# A minibinder for a tRNA sulfurtransferase surface

This site on a partial tRNA sulfurtransferase from Candidatus Erwinia haradaeae posed a mixed chemical problem. Its helices displayed aliphatic and aromatic side chains beside acidic and basic ones, so a binder had to cover a nonpolar surface while accommodating the surrounding charges. All structures and binding effects described here were computed, and only experiments could confirm them.

Target sequence: MPYIHQTVLYNDKKIKEIKNITNVKAYGPQYVVLDIRAPDEQKQHPLSLDNMLVKSLPFYKLSSQFSTLDQKKYYLLYCEHGIMSRLQTILLNEKGFKNVQAYRSTKK

Starting sequence of the 84-residue helical binder: SEEDEVSRITIQEIAILLKIYLSSKQKRGVLNPEEIKEFIKVLKELLKKKGISEELREEIEKFLKELEDLLEKAEKKKSSDSSQ

This is the structural model for those sequences.
């Protein structure tokens, strides 16, 4: 099986679409960053943002626990690869949650 | 329609990026069975979406088969790490 990451299918321009929010005032009491990385990744590379509340919610718990979060807030899903955050945003949107978006990928 | 096309491209991108993520975790030997189980669940949900092409569907089904193998290895690896 050939190495799967083909630049044609994974385009930096699509990552720019996700990052539209990263350039805006994505800080303030209404915005919460959810660190959806697995616990081992969170321990190895702790996420700390000065102007934003960061909560841990590993991606494999999102489907069961997202509805228990304060739904008046907007959640920015963080993961190191940009993949799981985008995927989870799509899945949550399908369940009717609109207060969620992928926050970043390969940029810090 | 245009929205379905965008969704299809996004799904394809997600499937590819999940493979890269898993390959990286597998190489580090830190695969978590719960992560793999969630990926299986997610891919099955993607297969239910409108706008998924037949070729992407086949790729995702192949990926699910690979995840079954990885889940077995991750459960074996977790047991090994416990004994250490």
């Amino acid at each position: 099986m050939p190495y799967i990451h083909q630049t044609v299918l994974y385009n930096d321009k699509k990552i720019k679409e996700i990052k539209n929010i990263t350039n805006v005032k994505a800080y303030g009491p209404q915005y919460v960053v959810l660190d959806i990385r697995a616990p081992d990744e969170q321990k190895q590379h702790p996420l700390s943002l000065d102007n934003m509340l960061v909560k841990s919610l590993p991606f494999y718990k999102l489907s069961s626990q997202f509805s228990t979060l304060d739904q008046k807030k907007y959640y920015l899903l963080y993961c190191e690869h940009g993949i799981m955050s985008r995927l989870q945003t799509i899945l949550l949107n399908e369940k009717g949650f609109k207060n969620v978006q992928a926050y970043r990928s390969t940029k810090k | 329609s245009e929205e379905d096309e965008v969704s299809r491209i996004t799904i394809q991108e997600i499937a590819i990026l999940l493979k890269i993520y898993l390959s990286s975790k597998q190489k580090r030997g830190v695969l978590n069975p719960e992560e793999i189980k969630e990926f299986i669940k997610v891919l099955k949900e993607l297969l239910k979406k409108k706008g998924i092409s037949e070729e992407l569907r086949e790729e995702i089904e192949k990926f699910l088969k690979e995840l079954e193998d990885l889940l077995e290895k991750a459960e074996k690896k977790k047991s090994s790490d416990s004994s250490q």

Each mutant was compared with the parent sequence, meaning the best design up to that point. Replaced residues always belonged to the binder, and their contact partners to the target.

## The first loop and the nonpolar face

The first mutant combined Ile9 to Met with Thr10 to Ser, in the loop before helix 2. Ile9 had no steady contact, whereas Thr10 hydrogen-bonded to the target's Arg86 and rested against Ile90. The mutant was expected to be a weaker binder, and no reliable pose emerged. Serine keeps the hydroxyl but lacks threonine's methyl group, which may have cost packing, although the replacements were not separated here.

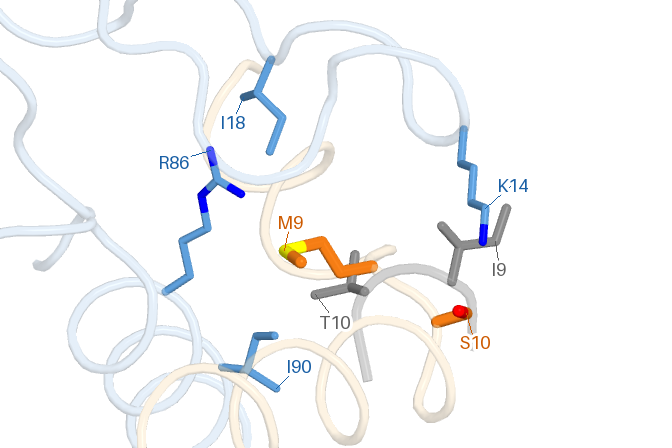
Thr10 to Ser and Ile9 to Met near target Lys14, Ile18, Arg86 and Ile90, with old side chains in gray, new ones in orange and target residues in blue. Here and below, any dashes link polar atoms that lie close in one sampled model; the text counts only contacts that most of the models share.

On helix 3, Phe39, which lay against the target's Phe59 and Met84, was changed to Glu. A weaker binder was expected, again without a dependable pose. Exchanging an aromatic ring for a carboxylate probably removed nonpolar packing and put a charge where water could not easily stabilize it.

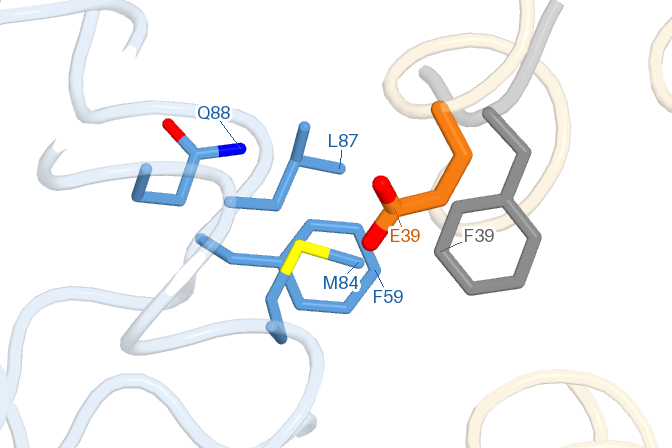
Phe39 to Glu, laid onto the parent's pose, with target Phe59, Met84, Leu87 and Gln88.

## The acidic edge and the aromatic patch

Glu2 to Asn was paired with Lys25 to Arg. Glu2, in helix 1, had no lasting partner, while Lys25, in helix 2, formed a salt bridge with the target's Asp40. This mutant was expected to be a stronger binder and became the parent sequence. In a shifted pose, Arg25 bridged both Asp40 and Glu41, and Asn2 made no steady contact. Arginine's broad guanidinium group suits neighboring carboxylates, making it the likelier contributor, though it was not tested alone.

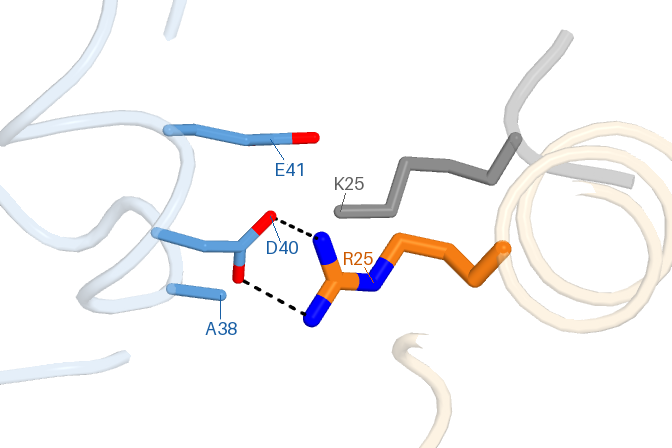
Lys25 to Arg beside target Ala38, Asp40 and Glu41.

The next replacements were Arg25 to His and Lys49 to Pro. Arg25 had engaged that acidic pair, and Lys49, in the loop after helix 3, had formed a salt bridge with the target's Glu94. The expectation was a much weaker binder, whose position could not be modelled with confidence. Histidine is shorter and mostly neutral, and proline is uncharged and restricts the backbone, so both charged anchors were plausibly lost.

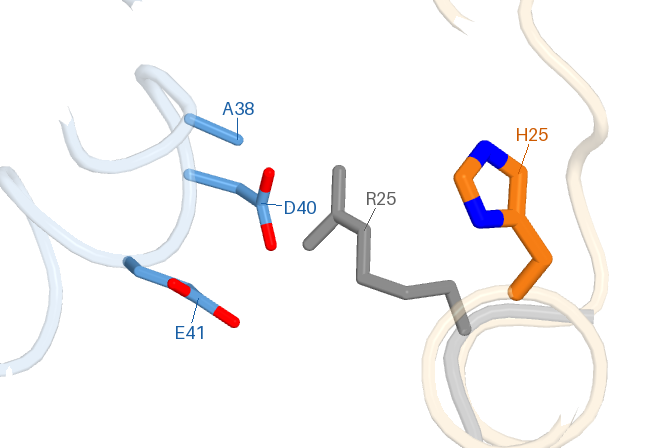
Arg25 to His, laid onto the parent's pose, with target Ala38, Asp40 and Glu41.

Glu34 to Leu and Glu35 to Lys altered adjacent residues of helix 3. Both glutamates had leaned on the target's Tyr60, and Glu35 also touched Phe59. The mutant was expected to be a far weaker binder. With no reliable pose, the cause could not be assigned to either position.

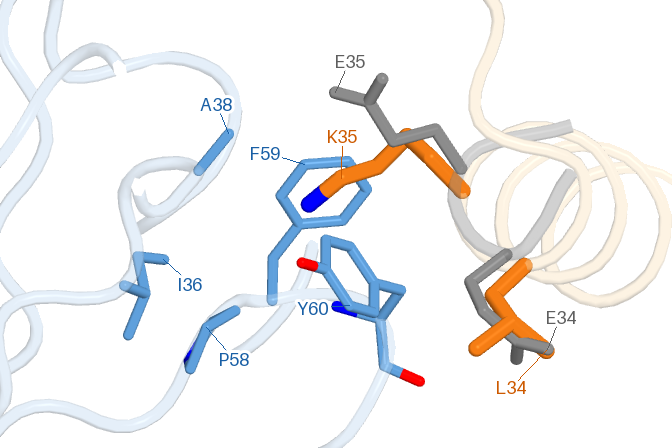
Glu34 to Leu and Glu35 to Lys, laid onto the parent's pose, with target Ile36, Ala38, Pro58, Phe59 and Tyr60.

Glu35, the partner of both target rings, was then changed to Leu on its own. This too was expected to be a far weaker binder, with no settled placement. Leucine might seem well suited to aromatic neighbors, and the contacts did not explain the loss. Glutamate may have offered a useful combination: a carbon stem for packing and an acidic tip facing water.

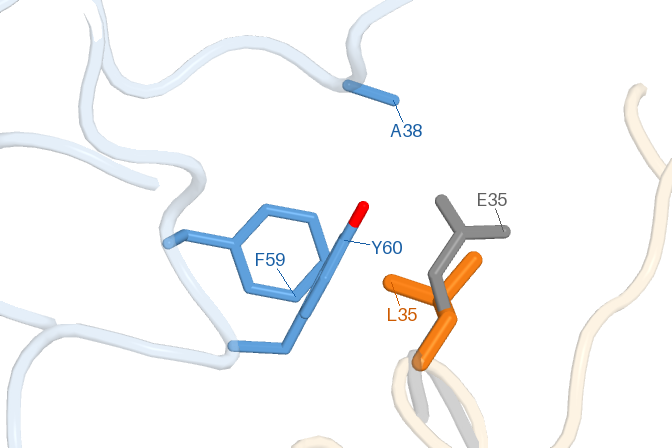
Glu35 to Leu, laid onto the parent's pose, with target Ala38, Phe59 and Tyr60.

## The surface around Arg86 and Leu87

Val6 to Trp was made together with Val42 to Ile. Val6, in helix 1, had no steady contact, and Val42, in helix 3, sat against the target's Leu87. A stronger binder was expected, and both replacements were carried forward. The pose shifted, with Trp6 covering target Lys14, Ile90 and Glu94, and Ile42 reaching Leu91 as well as Leu87, while the binder's Glu45 lost its contact with Leu91. Both larger side chains probably buried more surface, but their shares were unresolved.

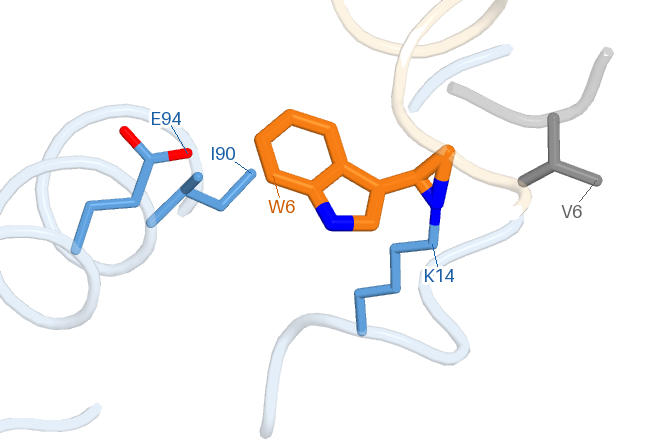
Val6 to Trp, with the parent laid onto the new pose, beside target Lys14, Ile90 and Glu94.

Ile14 of helix 2, which touched the target's Leu87, was replaced with Leu. The mutant was expected to be a much stronger binder and became the new parent sequence. Leu14 nestled against Ile83, Arg86 and Leu87. As the pose adjusted, the binder's Trp6 came to lie against target Arg86 and Arg104 and gained a backbone hydrogen bond to Arg86, although binder Arg28 lost a salt bridge with Glu41. Leucine is the same size as isoleucine but branches farther from the backbone, so a better fit of shape probably let the binder reseat.

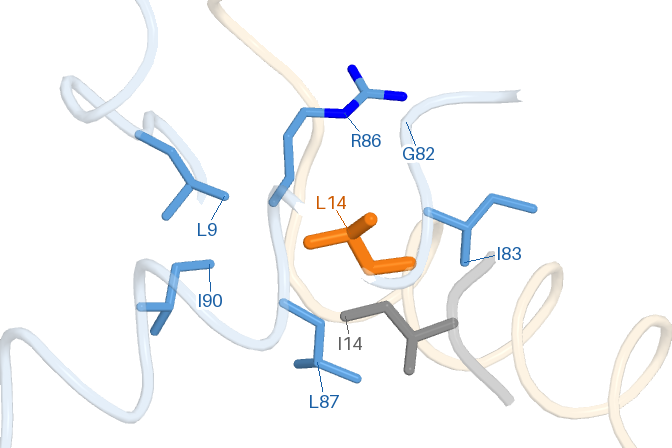
Ile14 to Leu, with the parent laid onto the new pose, among target Leu9, Gly82, Ile83, Arg86, Leu87 and Ile90.

Arg8 to Lys changed a helix 1 residue with no regular partner. The mutant was expected to be about as strong a binder as the parent sequence, which was retained. The pose moved, but Lys8 also found no partner, consistent with a conservative exchange outside the interface.

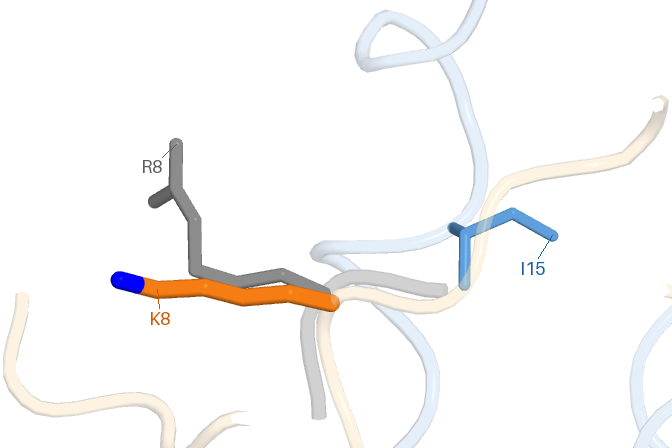
Arg8 to Lys, with the parent laid onto the new pose, near target Ile15.

Ile20, a helix 2 residue that did not engage the target, was changed to Lys. Expected binding was essentially unchanged, and the replacement was not kept. Lys20 likewise stayed clear of the target, presumably leaving its charge in water.

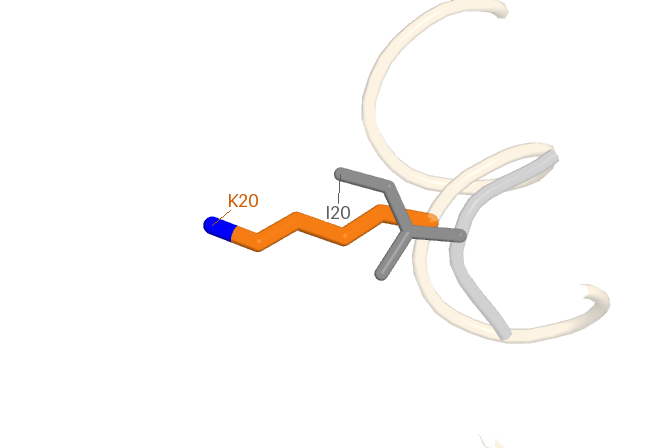
Ile20 to Lys, with no target residue close enough to be drawn.

Ile9 to Met was then tested alone, in a parent where Ile9 rested on the target's Arg86. Neither a stronger nor a weaker binder was expected, so Ile9 stayed. Met9 kept the contact despite a shift in pose. This tolerance cast suspicion on Thr10 to Ser in the first mutant, although the parent sequence had since changed.

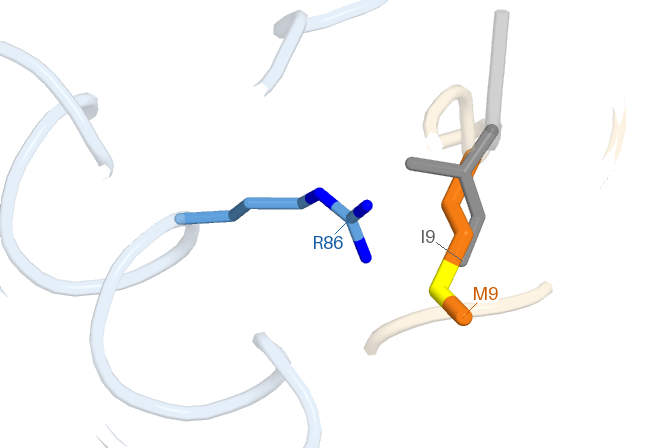
Ile9 to Met, with the parent laid onto the new pose, beside target Arg86.

## The charged rim and the Ile83 patch

Arg25 to Glu was combined with Glu45 to Leu. Arg25 had paired with the target's Asp40 and Glu41, while Glu45 again touched Leu91 and lay near the like-charged Glu94. The mutant was expected to be a much weaker binder and could not be placed reliably. Repulsion between Glu25 and the acidic pair probably outweighed any benefit from removing the charge at position 45.

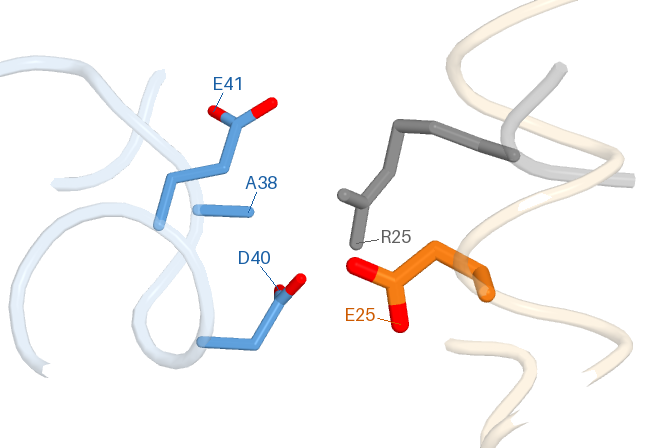
Arg25 to Glu, laid onto the parent's pose, with target Ala38, Asp40 and Glu41.

Another mutant carried Glu3 to Ser and Leu17 to Val. Glu3 had formed a salt bridge with the target's Lys19, and Leu17, in helix 2, had packed against Ile83. A far weaker binder was expected. Ser3 had no steady partner, while Val17 touched Leu9 and Ile83 in a shifted pose. The binder's Trp6 left Arg86 and Arg104 for Ile90, and its Val30 met Asp40. Either replacement could have unsettled the fit around Trp6.

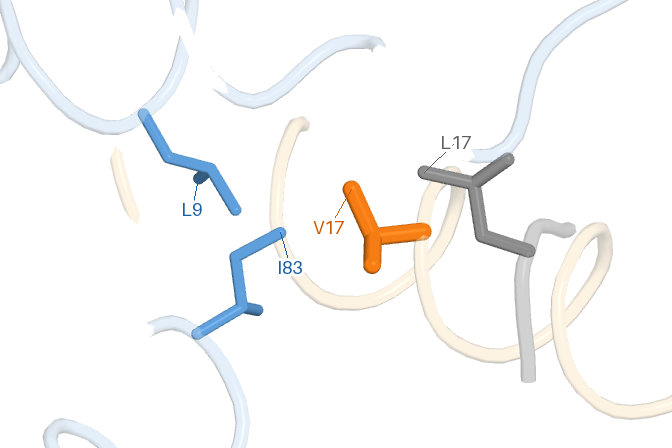
Leu17 to Val beside target Leu9 and Ile83.

Leu18 to Phe and Lys49 to His followed. Leu18 had covered the target's Ile83 and Leu87, and Lys49 had paired with Glu94. This combination was expected to be a much weaker binder. Phe18 contacted Met84 and Leu87 instead, binder Tyr21 also reached Met84, and His49 made no steady contact. The bulky ring may have displaced helix 2, and the lost salt bridge may have added to the cost.

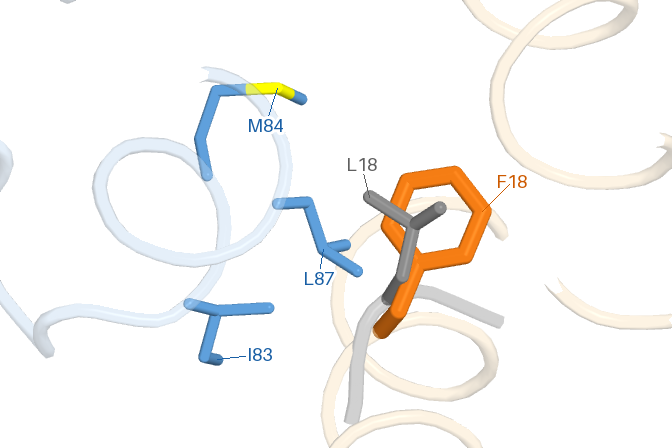
Leu18 to Phe among target Ile83, Met84 and Leu87.

Glu3, the partner of the target's Lys19, was next changed to Ser alone. The mutant was expected to be a comparable binder and was not adopted. The pose shifted and the salt bridge disappeared, suggesting that this peripheral pairing contributed little. That pointed to Leu17 to Val as the main cause of the loss when the two were combined.

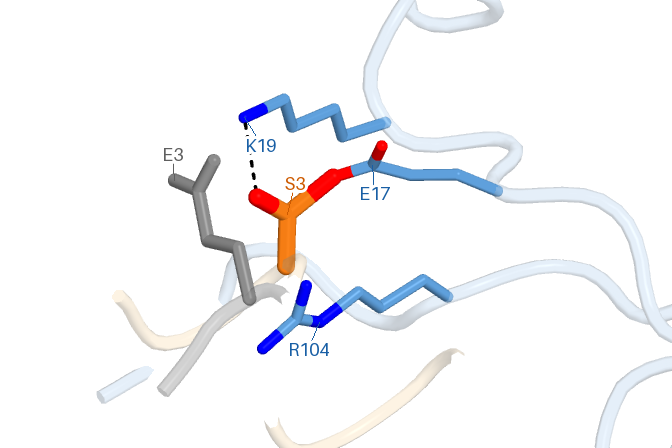
Glu3 to Ser, with the parent laid onto the new pose, near target Glu17, Lys19 and Arg104.

Ile11 to Phe and Leu14 to Phe placed aromatic rings on helix 2. Ile11 had only grazed the target's Leu87 and Ile90, whereas Leu14 had fitted against Ile83, Arg86 and Leu87. The expected result was a far weaker binder. Phe11 found no steady partner, and Phe14 kept Ile83 and Leu87 but not Arg86. In the altered pose, binder Trp6 lost its backbone hydrogen bond and its Arg104 contact, and Leu18 left Leu87. The rings were probably too large for a close fit, though neither was tested alone.

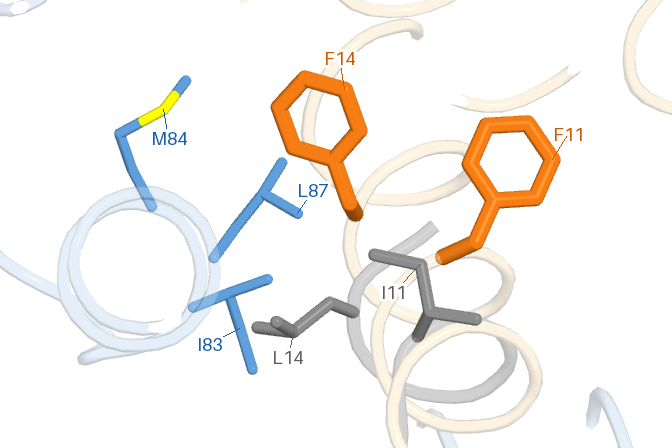
Ile11 to Phe and Leu14 to Phe, with the parent laid onto the new pose, near target Ile83, Met84 and Leu87.

Leu17 to Thr was paired with Leu46 to Val. Leu17 had rested on the target's Ile83, and Leu46, in helix 3, had just brushed Leu87. The mutant was expected to be a much weaker binder. Thr17 still touched Ile83, but Val46 had no steady contact, and the pose shifted so that Trp6 lost Arg86 and Arg104. As with valine, a short side chain branched near the backbone may have supported the pose poorly at position 17, although Val46 could also have contributed.

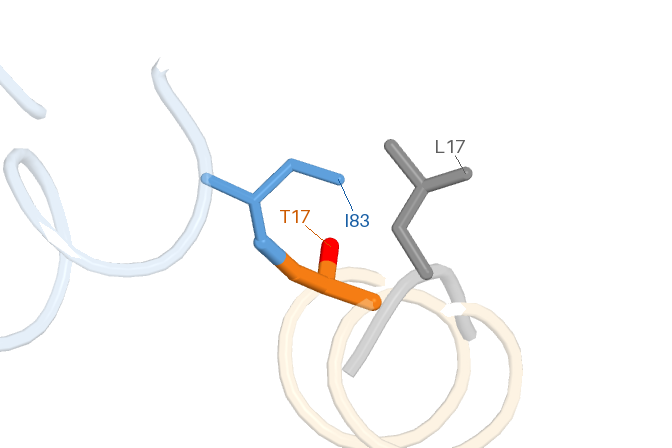
Leu17 to Thr beside target Ile83.

Arg25 to Val was made with Lys50 to Leu. Arg25 had bridged the target's Asp40 and Glu41, while the loop residue Lys50 had no steady partner. A far weaker binder was expected. Neither new side chain engaged the target, and the pose rearranged. Binder Glu13 paired with Arg86, Leu17 reached Met84 and Leu46 met Leu87, but Trp6 lost its backbone hydrogen bond and Arg104 contact, and Ile9 left Arg86. As with histidine and glutamate, the missing positive charge at position 25 was the likeliest cause.

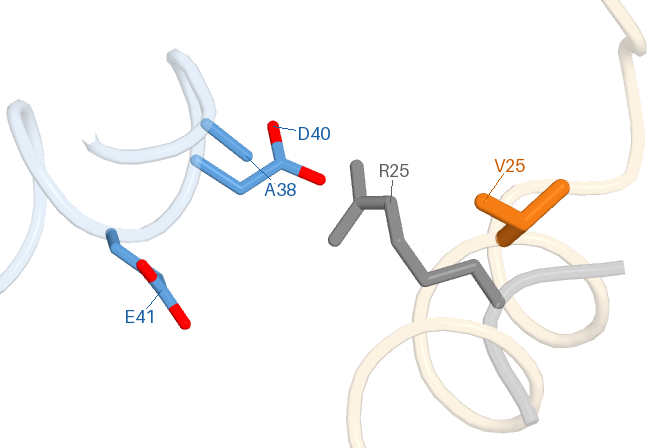
Arg25 to Val beside target Ala38, Asp40 and Glu41.

## The complete interface

The best design carried Glu2 to Asn, Val6 to Trp, Ile14 to Leu, Lys25 to Arg and Val42 to Ile. It had a confidently modelled interface and was expected to be a much stronger binder than the starting design.

Final sequence: SNEDEWSRITIQELAILLKIYLSSRQKRGVLNPEEIKEFIKILKELLKKKGISEELREEIEKFLKELEDLLEKAEKKKSSDSSQ

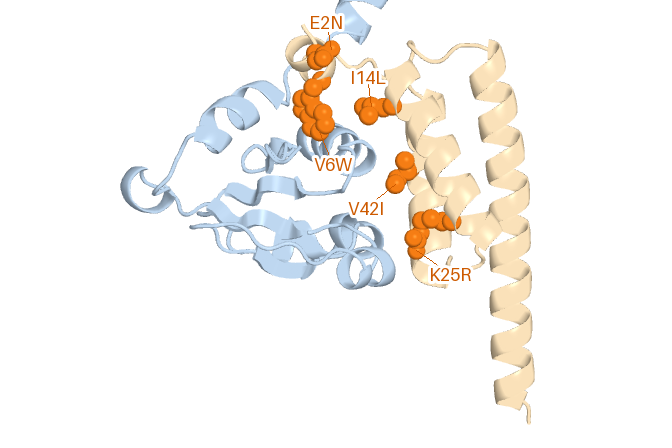
The whole final complex, with the target in pale blue, the binder in pale orange and side chains that differ from the start as orange spheres.

The predictions favored a closely fitted nonpolar center, with leucines at binder positions 14, 17 and 18 over the target's Ile83 and Leu87. The clearest single gain came from Leu14, while mutants with aromatic rings at 14 or 18, or shorter side chains at 17, fared poorly. Beside this center, the models favored Trp6 against target Gly82, Arg86 and Arg104, Phe39 against Phe59 and Met84, and Ile42, which finally rested on Met84.

At the rim, they favored Arg25 facing the target's Asp40 and Glu41, Glu35 against Phe59 and Tyr60, and Lys49 near Glu94, although the evidence at 25 and 49 came only from paired replacements. Binder positions 3, 8, 9 and 20 tolerated the changes tried. The predictions argued against an acidic residue at 39, leucine at 35, removing the positive charge at 25 or 49, and changes that pulled Trp6 away from the target's arginines.